# Fitting a helical minibinder to a cupin barrel

A tyrosine presents its broad aromatic ring from one strand of our target, a Cupin 2 conserved barrel domain-containing protein from Gammaproteobacteria. Facing this strand-rich site is an 81-residue minibinder with three helices.

Target sequence: MMKYTLLSALLITSTSSFAATKAKKEILLDNADVEVIRATYPAGSESGVHTHIYANRVVYFVKGGKLAITPEDTSKPVRIITVKDGQTLYMPGGTHNVKNIGNSEIIIVETEIKNSKL

Starting binder: QREEDVRTARRLARGASSPVDAYRNMLELMEIAVRSLRSALEAGDEDAPPPGMEGQAREALRLLERATRRAQAELRRREAQ

The predicted pose of the binder on its target:
Amino acid sequence: MMKYTLLSALLITSTSSFAATKAKKEILLDNADVEVIRATYPAGSESGVHTHIYANRVVYFVKGGKLAITPEDTSKPVRIITVKDGQTLYMPGGTHNVKNIGNSEIIIVETEIKNSKL
Amino acid sequence: QREEDVRTARRLARGASSPVDAYRNMLELMEIAVRSLRSALEAGDEDAPPPGMEGQAREALRLLERATRRAQAELRRREAQ
């Protein structure tokens, strides 16, 4: 008489790939005045939800592309921006996720100015 | 100038061979960002800040220019050693 044990490990979602590629961030300078980072976003990658505690950021696009910026505050809309190489954007602080929704690598140099907190 | 700065920024973003060179490269990237932001504010065209944020962007430019001057002074001190 053989007894069968039912293997209940039903893997319903083979999309458990958390392979949302993360942007690479490198701190270039962190002094009393500023934090300067380089962020590299492969196509389809995202920053993850993060907080900029200072009021003023200057974002220079070494390589531009198309970004989706999702604020943590769900009362605010997702922002879709398309930026050119060499374009600079002023951005306020806050908490958001940034996703590269284009098909090419984006490279930014972001300077967070420490003189004003949110 | 924009196209020249883009070529320079791409070259500098690839990294540096020493801590002093890395600091010099970072400073040059800051200077490029300053020029780009100043140009956007002066031109008032497709690169302009969003409506309602021009005042904040001008203040950010002023603060970044000051930070860049301080970093230039620090670079000179490091190169003198």

Every structure and binding outcome here is computed, and none is measured. Each mutant is compared with the parent sequence, the best design up to that point. Replacements are always in the binder, and target residues are labelled as such.

## 1. L64F+A67E

Per the model, L64F+A67E probably impairs recognition of the target severely. In the parent's helix 3, L64 rests on target V58 and T111, and A67 on target D33. The mutant cannot be placed reliably. Crowding by phenylalanine or repulsion between glutamate and aspartate could be responsible.

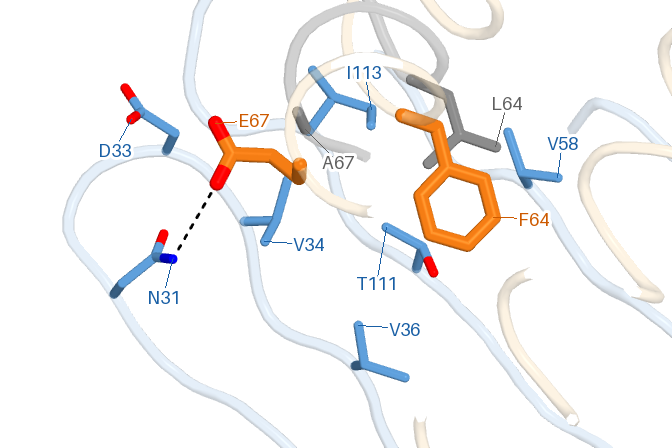
L64F+A67E near target D33, V58 and T111, with old side chains gray, new ones orange and target residues blue. Throughout, dashed lines are the polar contacts of just the one model drawn; only those that persist from model to model count as bonds in the text.

## 2. L29F+A67N

With L29F+A67N, the predicted complex stays about as strong as before. Binder position 29, in helix 2, meets target V109 either way. N67 keeps target D33, reaches target V34 and hydrogen-bonds to target N115, but these extra contacts bring no clear advantage.

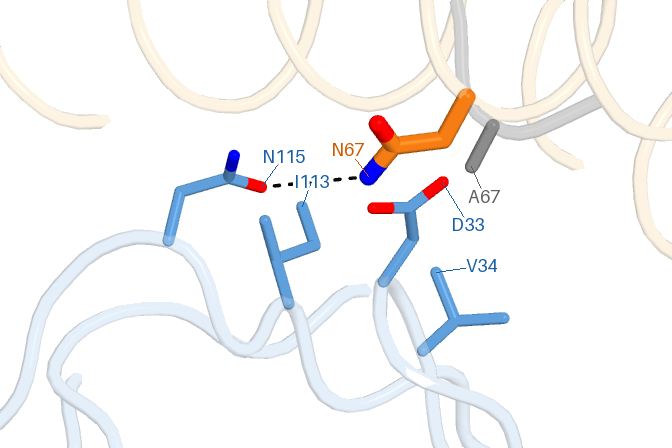
A67N beside target D33, V34 and N115.

## 3. R2E+V6T

R2E+V6T probably makes no difference to predicted binding. In helix 1, R2 only grazes target G86, so glutamate gives up little. T6, similar in shape to valine, still leans on target D85.

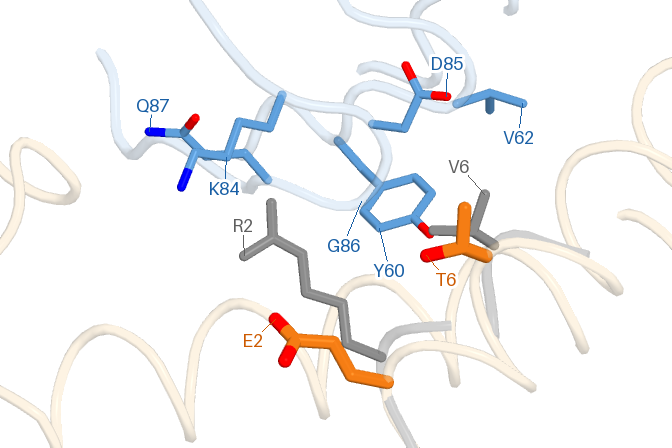
R2E+V6T near target D85 and G86.

## 4. Q56M+L64P

As long as Q56M+L64P is included, the binder is expected to fall far behind the parent sequence. Position 56 shifts from target Y90 to N56, and position 64 from target V58 and T111 to I113. Proline may distort helix 3, where A60 and A67 also lose contacts, though its effect is not isolated.

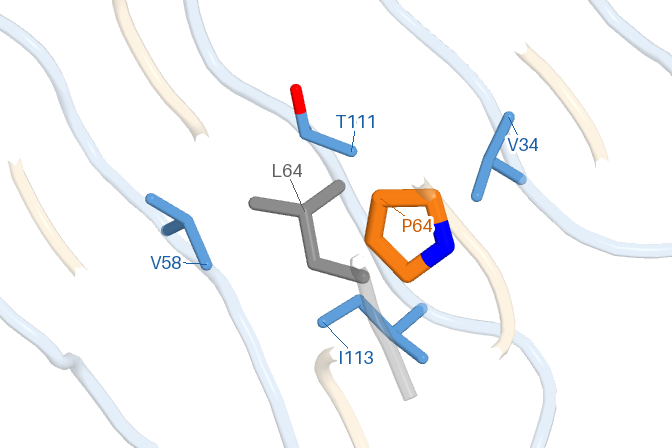
L64P among target V58, T111 and I113.

## 5. L12M+M30Q

Per the model, L12M+M30Q probably leaves recognition intact. Position 12 in helix 1 only brushes target R38 with either side chain. In helix 2, glutamine loosens the contact M30 makes with target V36, apparently at little cost.

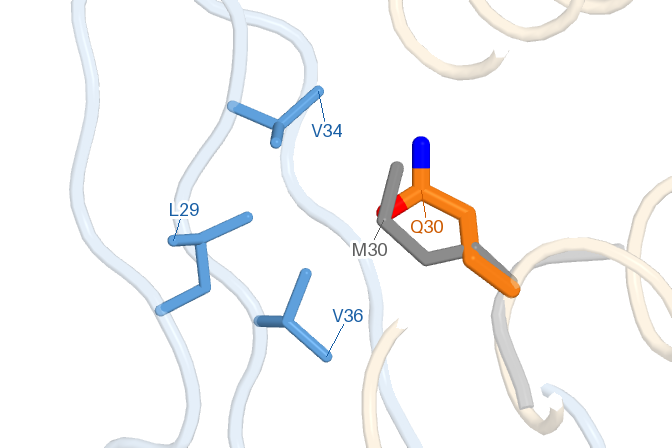
M30Q facing target L29, V34 and V36.

## 6. L27V+D47R

Owing to L27V+D47R, the modelled complex strengthens. Position 27 in helix 2 has no lasting target contact before or after. In the loop, D47 skims target Q87 and T88, whereas the longer R47 hydrogen-bonds to the backbone of target T82. Binder A48 also gains a backbone-to-backbone hydrogen bond with target Y90. This suggests a better-seated loop, although neither replacement is tested alone. Both enter the parent sequence.

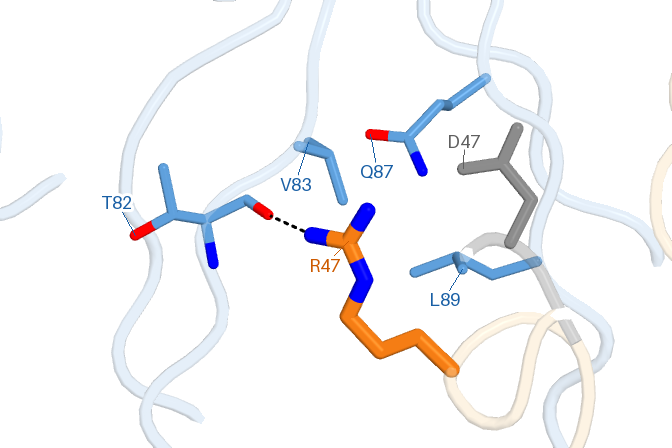
D47R near target T82, Q87 and L89, with the old binder laid onto the new pose.

## 7. S39R+Q56T

S39R+Q56T probably impairs predicted binding, and by a lot. Position 39 in helix 2 stays out of steady contact. Q56 lies against target Y90, which the shorter threonine scarcely reaches, and binder A48 loses its backbone bond to that tyrosine. Threonine's poorer fit in helices may contribute, but R39 cannot be cleared.

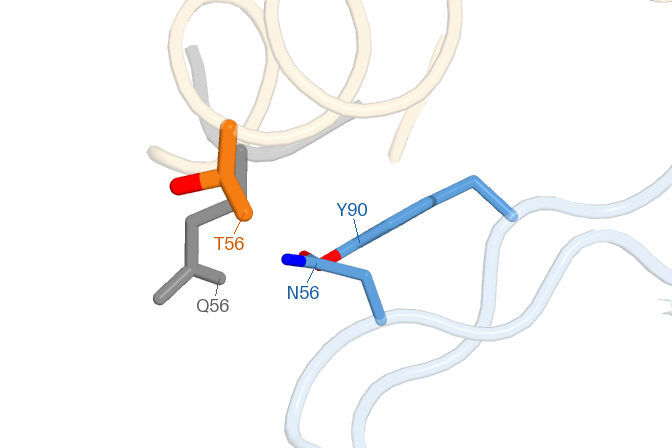
Q56T beside target N56 and Y90.

## 8. S36H+R70Y

With S36H+R70Y included, the binder is predicted to underperform the parent sequence badly. S36 in helix 2 nestles against target Y60 and hydrogen-bonds to target T88 and the G86 backbone. R70 in helix 3 forms a salt bridge with target D33. No dependable arrangement emerges for the mutant. Histidine may be too large for serine's niche, though tyrosine also removes a charge.

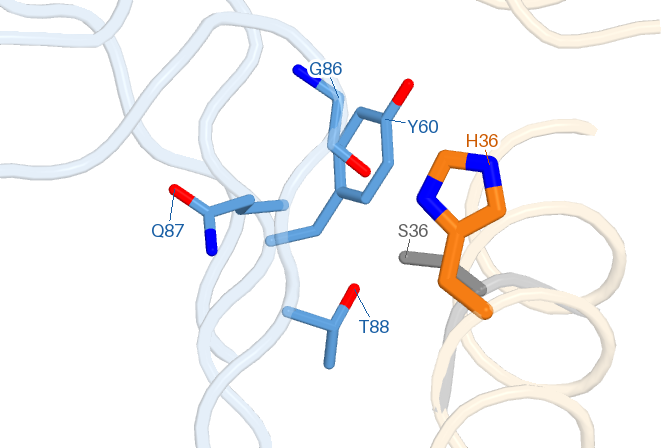
S36H against target Y60, G86 and T88, with the mutant laid onto the earlier pose.

## 9. A13L

Per the model, A13L probably enhances recognition of the target. This helix 1 position keeps its backbone hydrogen bond to target R38, while the new side chain settles against target R38, V62 and I107's strand neighbour V109. Leucine seems to fill nonpolar space that alanine cannot reach. As a lone replacement it earns the credit, and it is carried forward.

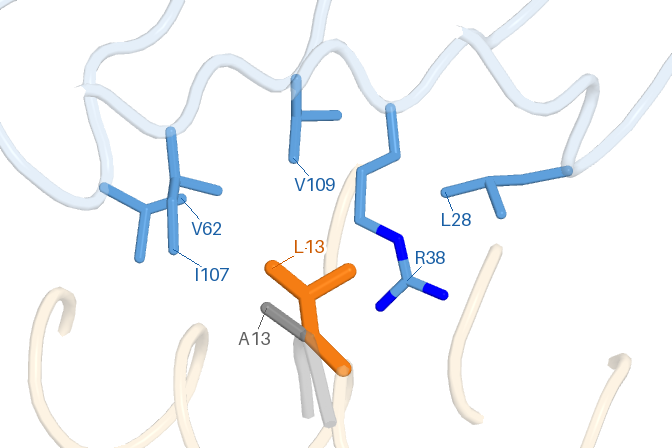
A13L among target R38, V62 and V109.

## 10. R47E

After R47E, the computed complex holds much as before. In the current parent, loop residue R47 lies along target Q87 and L89, and glutamate retains only Q87. Tolerating this reversal suggests that positive charge is unnecessary here.

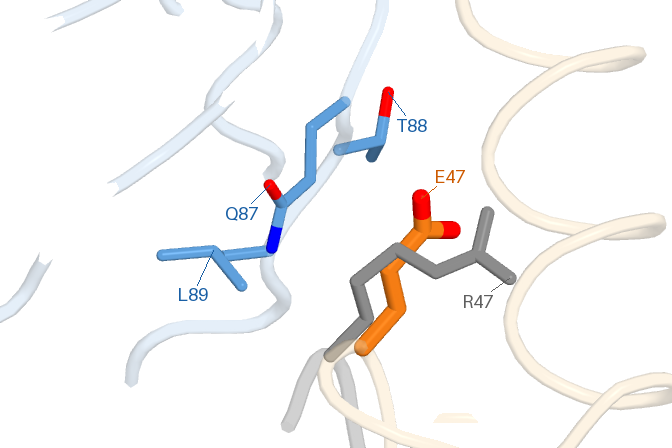
R47E alongside target Q87, T88 and L89.

## 11. V6L+A9V

V6L+A9V probably leaves modelled binding unchanged. In helix 1, L6 adds target V62 and G86 to its D85 contact, and V9 touches target Y60 as well as V62. Losses elsewhere may offset this, including the bond from binder S36 to target G86.

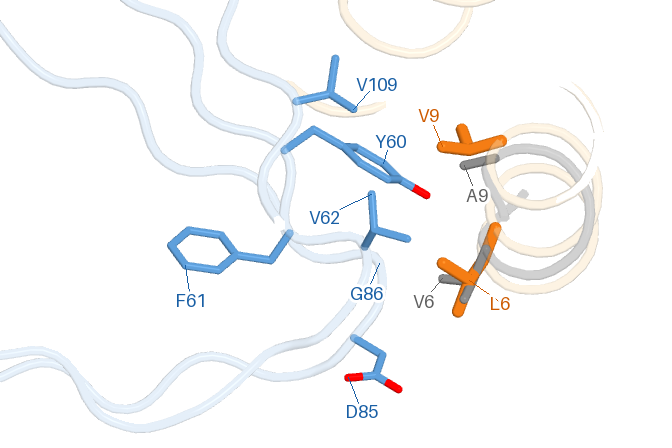
V6L+A9V near target Y60, V62, D85 and G86.

## 12. M26R+G55E

Carrying M26R+G55E, the binder is expected to track the parent sequence closely. In helix 2, arginine's long stem appears to stand in for methionine against target L28 and L29, and R26 adds a hydrogen bond to the L28 backbone. Position 55 in helix 3 makes no persistent contact either way.

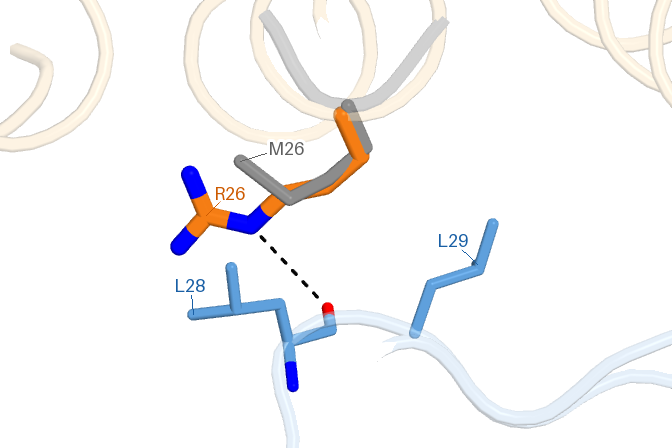
M26R beside target L28 and L29.

## 13. L37V

Per the model, L37V probably preserves recognition. Valine is shorter but still hydrophobic, and from helix 2 it reaches the same target residues, V58 and T88.

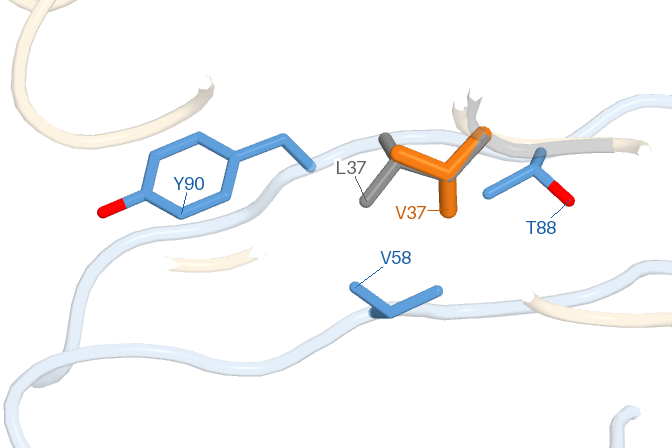
L37V facing target V58, T88 and Y90.

## 14. R2Q+L63V

With R2Q+L63V, the predicted complex keeps its strength. Q2 stays against target G86 and hydrogen-bonds to the backbone of target D85. V63 in helix 3 maintains leucine's contacts with target I113 and N115. Binder Q56 and A60 slip off target Y90, perhaps balanced by new contacts from binder A40 and E46.

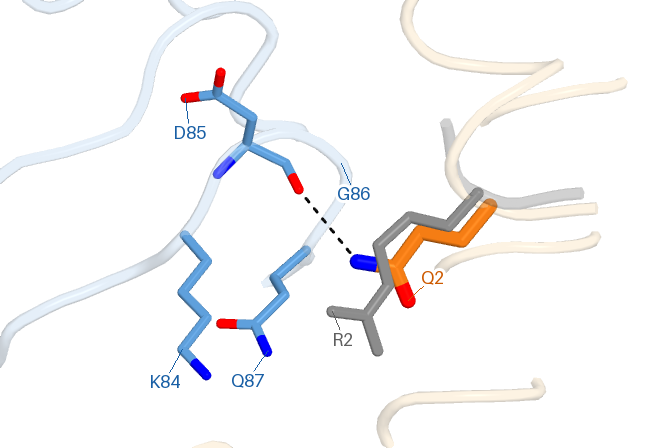
R2Q near target D85 and G86.

## 15. R10H+M53L

R10H+M53L probably has no real effect on computed binding. Position 10 in helix 1 trades a salt bridge with target D85 for contact with target V62 and K63. In the loop, leucine covers target Y90 and P92 as the similarly nonpolar methionine does.

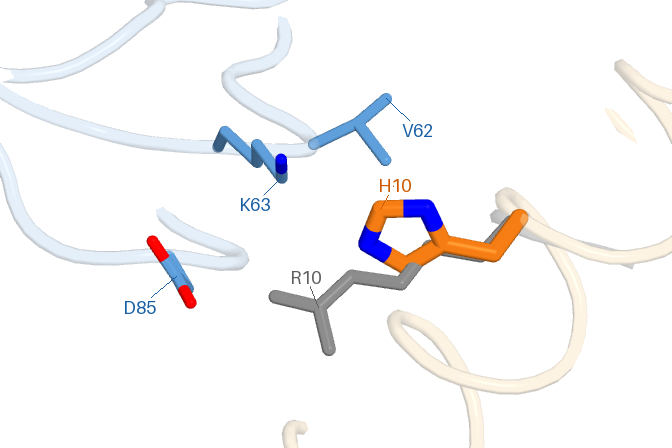
R10H among target V62, K63 and D85.

## 16. L63A+R70L

With L63A+R70L in place, the binder is predicted to stay level with the parent sequence. A63 keeps target N115 but loses I113, while L70 gives up the salt bridge and hardly meets target D33. Both lost contacts look dispensable, which casts more suspicion on S36H in mutant 8.

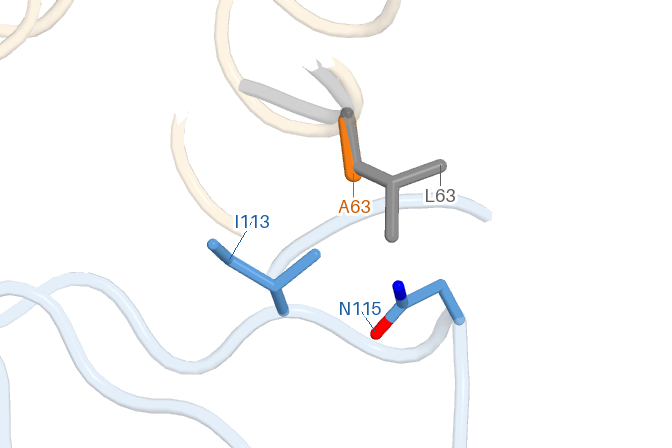
L63A beside target I113 and N115.

## 17. A9K+A57Y

Per the model, A9K+A57Y probably damages recognition greatly. K9 remains on target V62, and Y57 in helix 3 on target Y90, each adding a hydrogen bond to its partner's backbone. However, binder V6 and R10 lose target D85, and L13 loses its bond to target R38. One or both larger side chains may push helix 1 out of position.

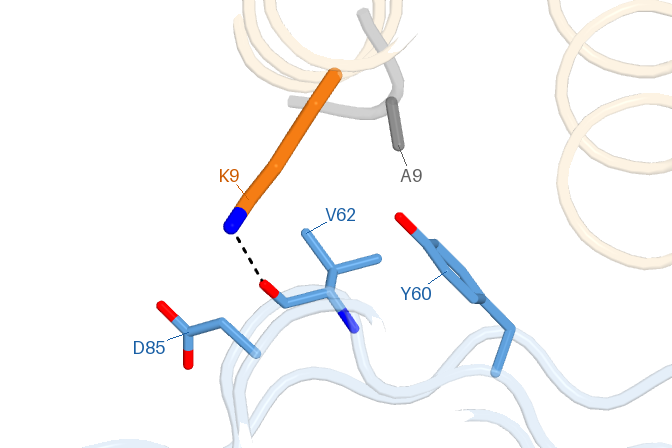
A9K near target Y60, V62 and D85.

## 18. R10Y+M26F

Following R10Y+M26F, the modelled complex is about as stable as before. Y10 leans on target V62 in place of the salt bridge to target D85, again suggesting that this charge pair is replaceable. F26 takes over methionine's contacts with target L28 and L29.

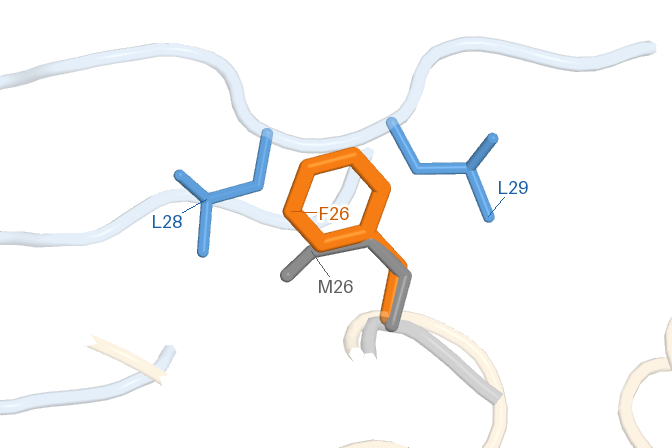
M26F against target L28 and L29.

## 19. M26A+P49Y

M26A+P49Y probably improves predicted binding. In the loop, P49 only glances off target Y90, whereas Y49 rests against it, and binder A48 regains its backbone bond there. A26 still meets target L28 and L29, while binder L29 and M30 pick up target V109 and V36, respectively. Binder Q56 loses its hydrogen bonds. Aromatic contact in the loop, a closer fit of helix 2, or both could explain the gain. Both replacements are kept.

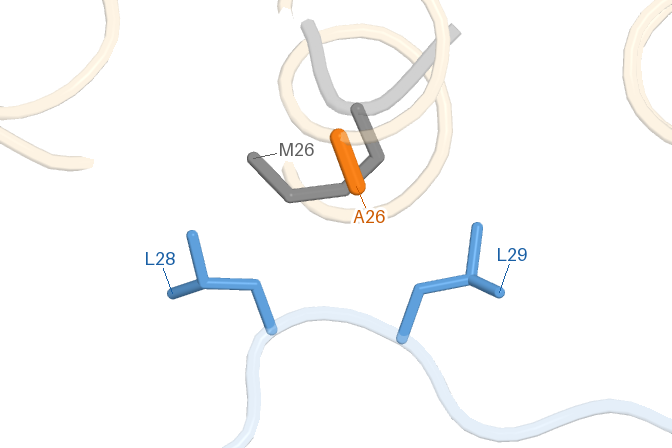
M26A next to target L28 and L29.

## What this target wants from a binder

The highest-ranked design carries A13L+M26A+L27V+D47R+P49Y and is predicted to bind far better than the start.

Final binder: QREEDVRTARRLLRGASSPVDAYRNAVELMEIAVRSLRSALEAGDERAYPPGMEGQAREALRLLERATRRAQAELRRREAQ

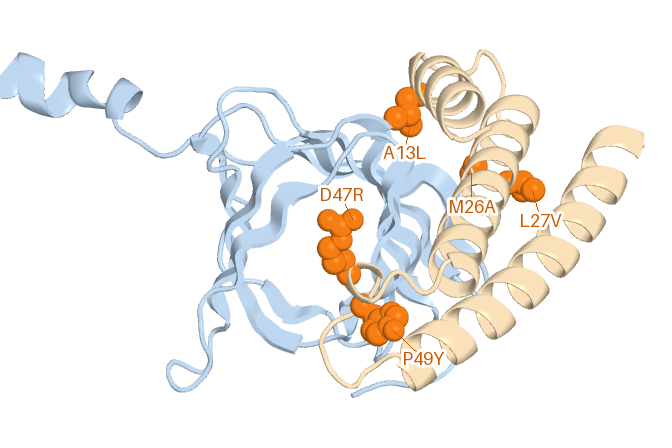
The final complex, with the target pale blue, the binder pale orange and side chains that differ from the start as orange spheres.

The predictions favor nonpolar side chains sized to fit the target's strands. The clearest case is leucine at binder position 13, against target R38, V62 and V109. Leucine or valine at 37 and leucine at 64 cover target V58, while a small, polar serine at 36 supplies hydrogen bonds beside target Y60.

They also favor surrounding target Y90, using the backbone of binder A48 and the side chains of Y49, P50, M53, Q56, A57 and A60. Tyrosine at 49 is supported only together with alanine at 26. Binder positions 2, 6, 10, 26, 47 and 63 accept varied side chains, and extra hydrogen bonds alone do not guarantee a gain.

The warnings all come from paired replacements, so they remain inferences. The predictions argue against bulky residues at 36 and 57, lysine at 9, proline or phenylalanine at 64, methionine or threonine at 56, and an acidic residue at 67 facing target D33.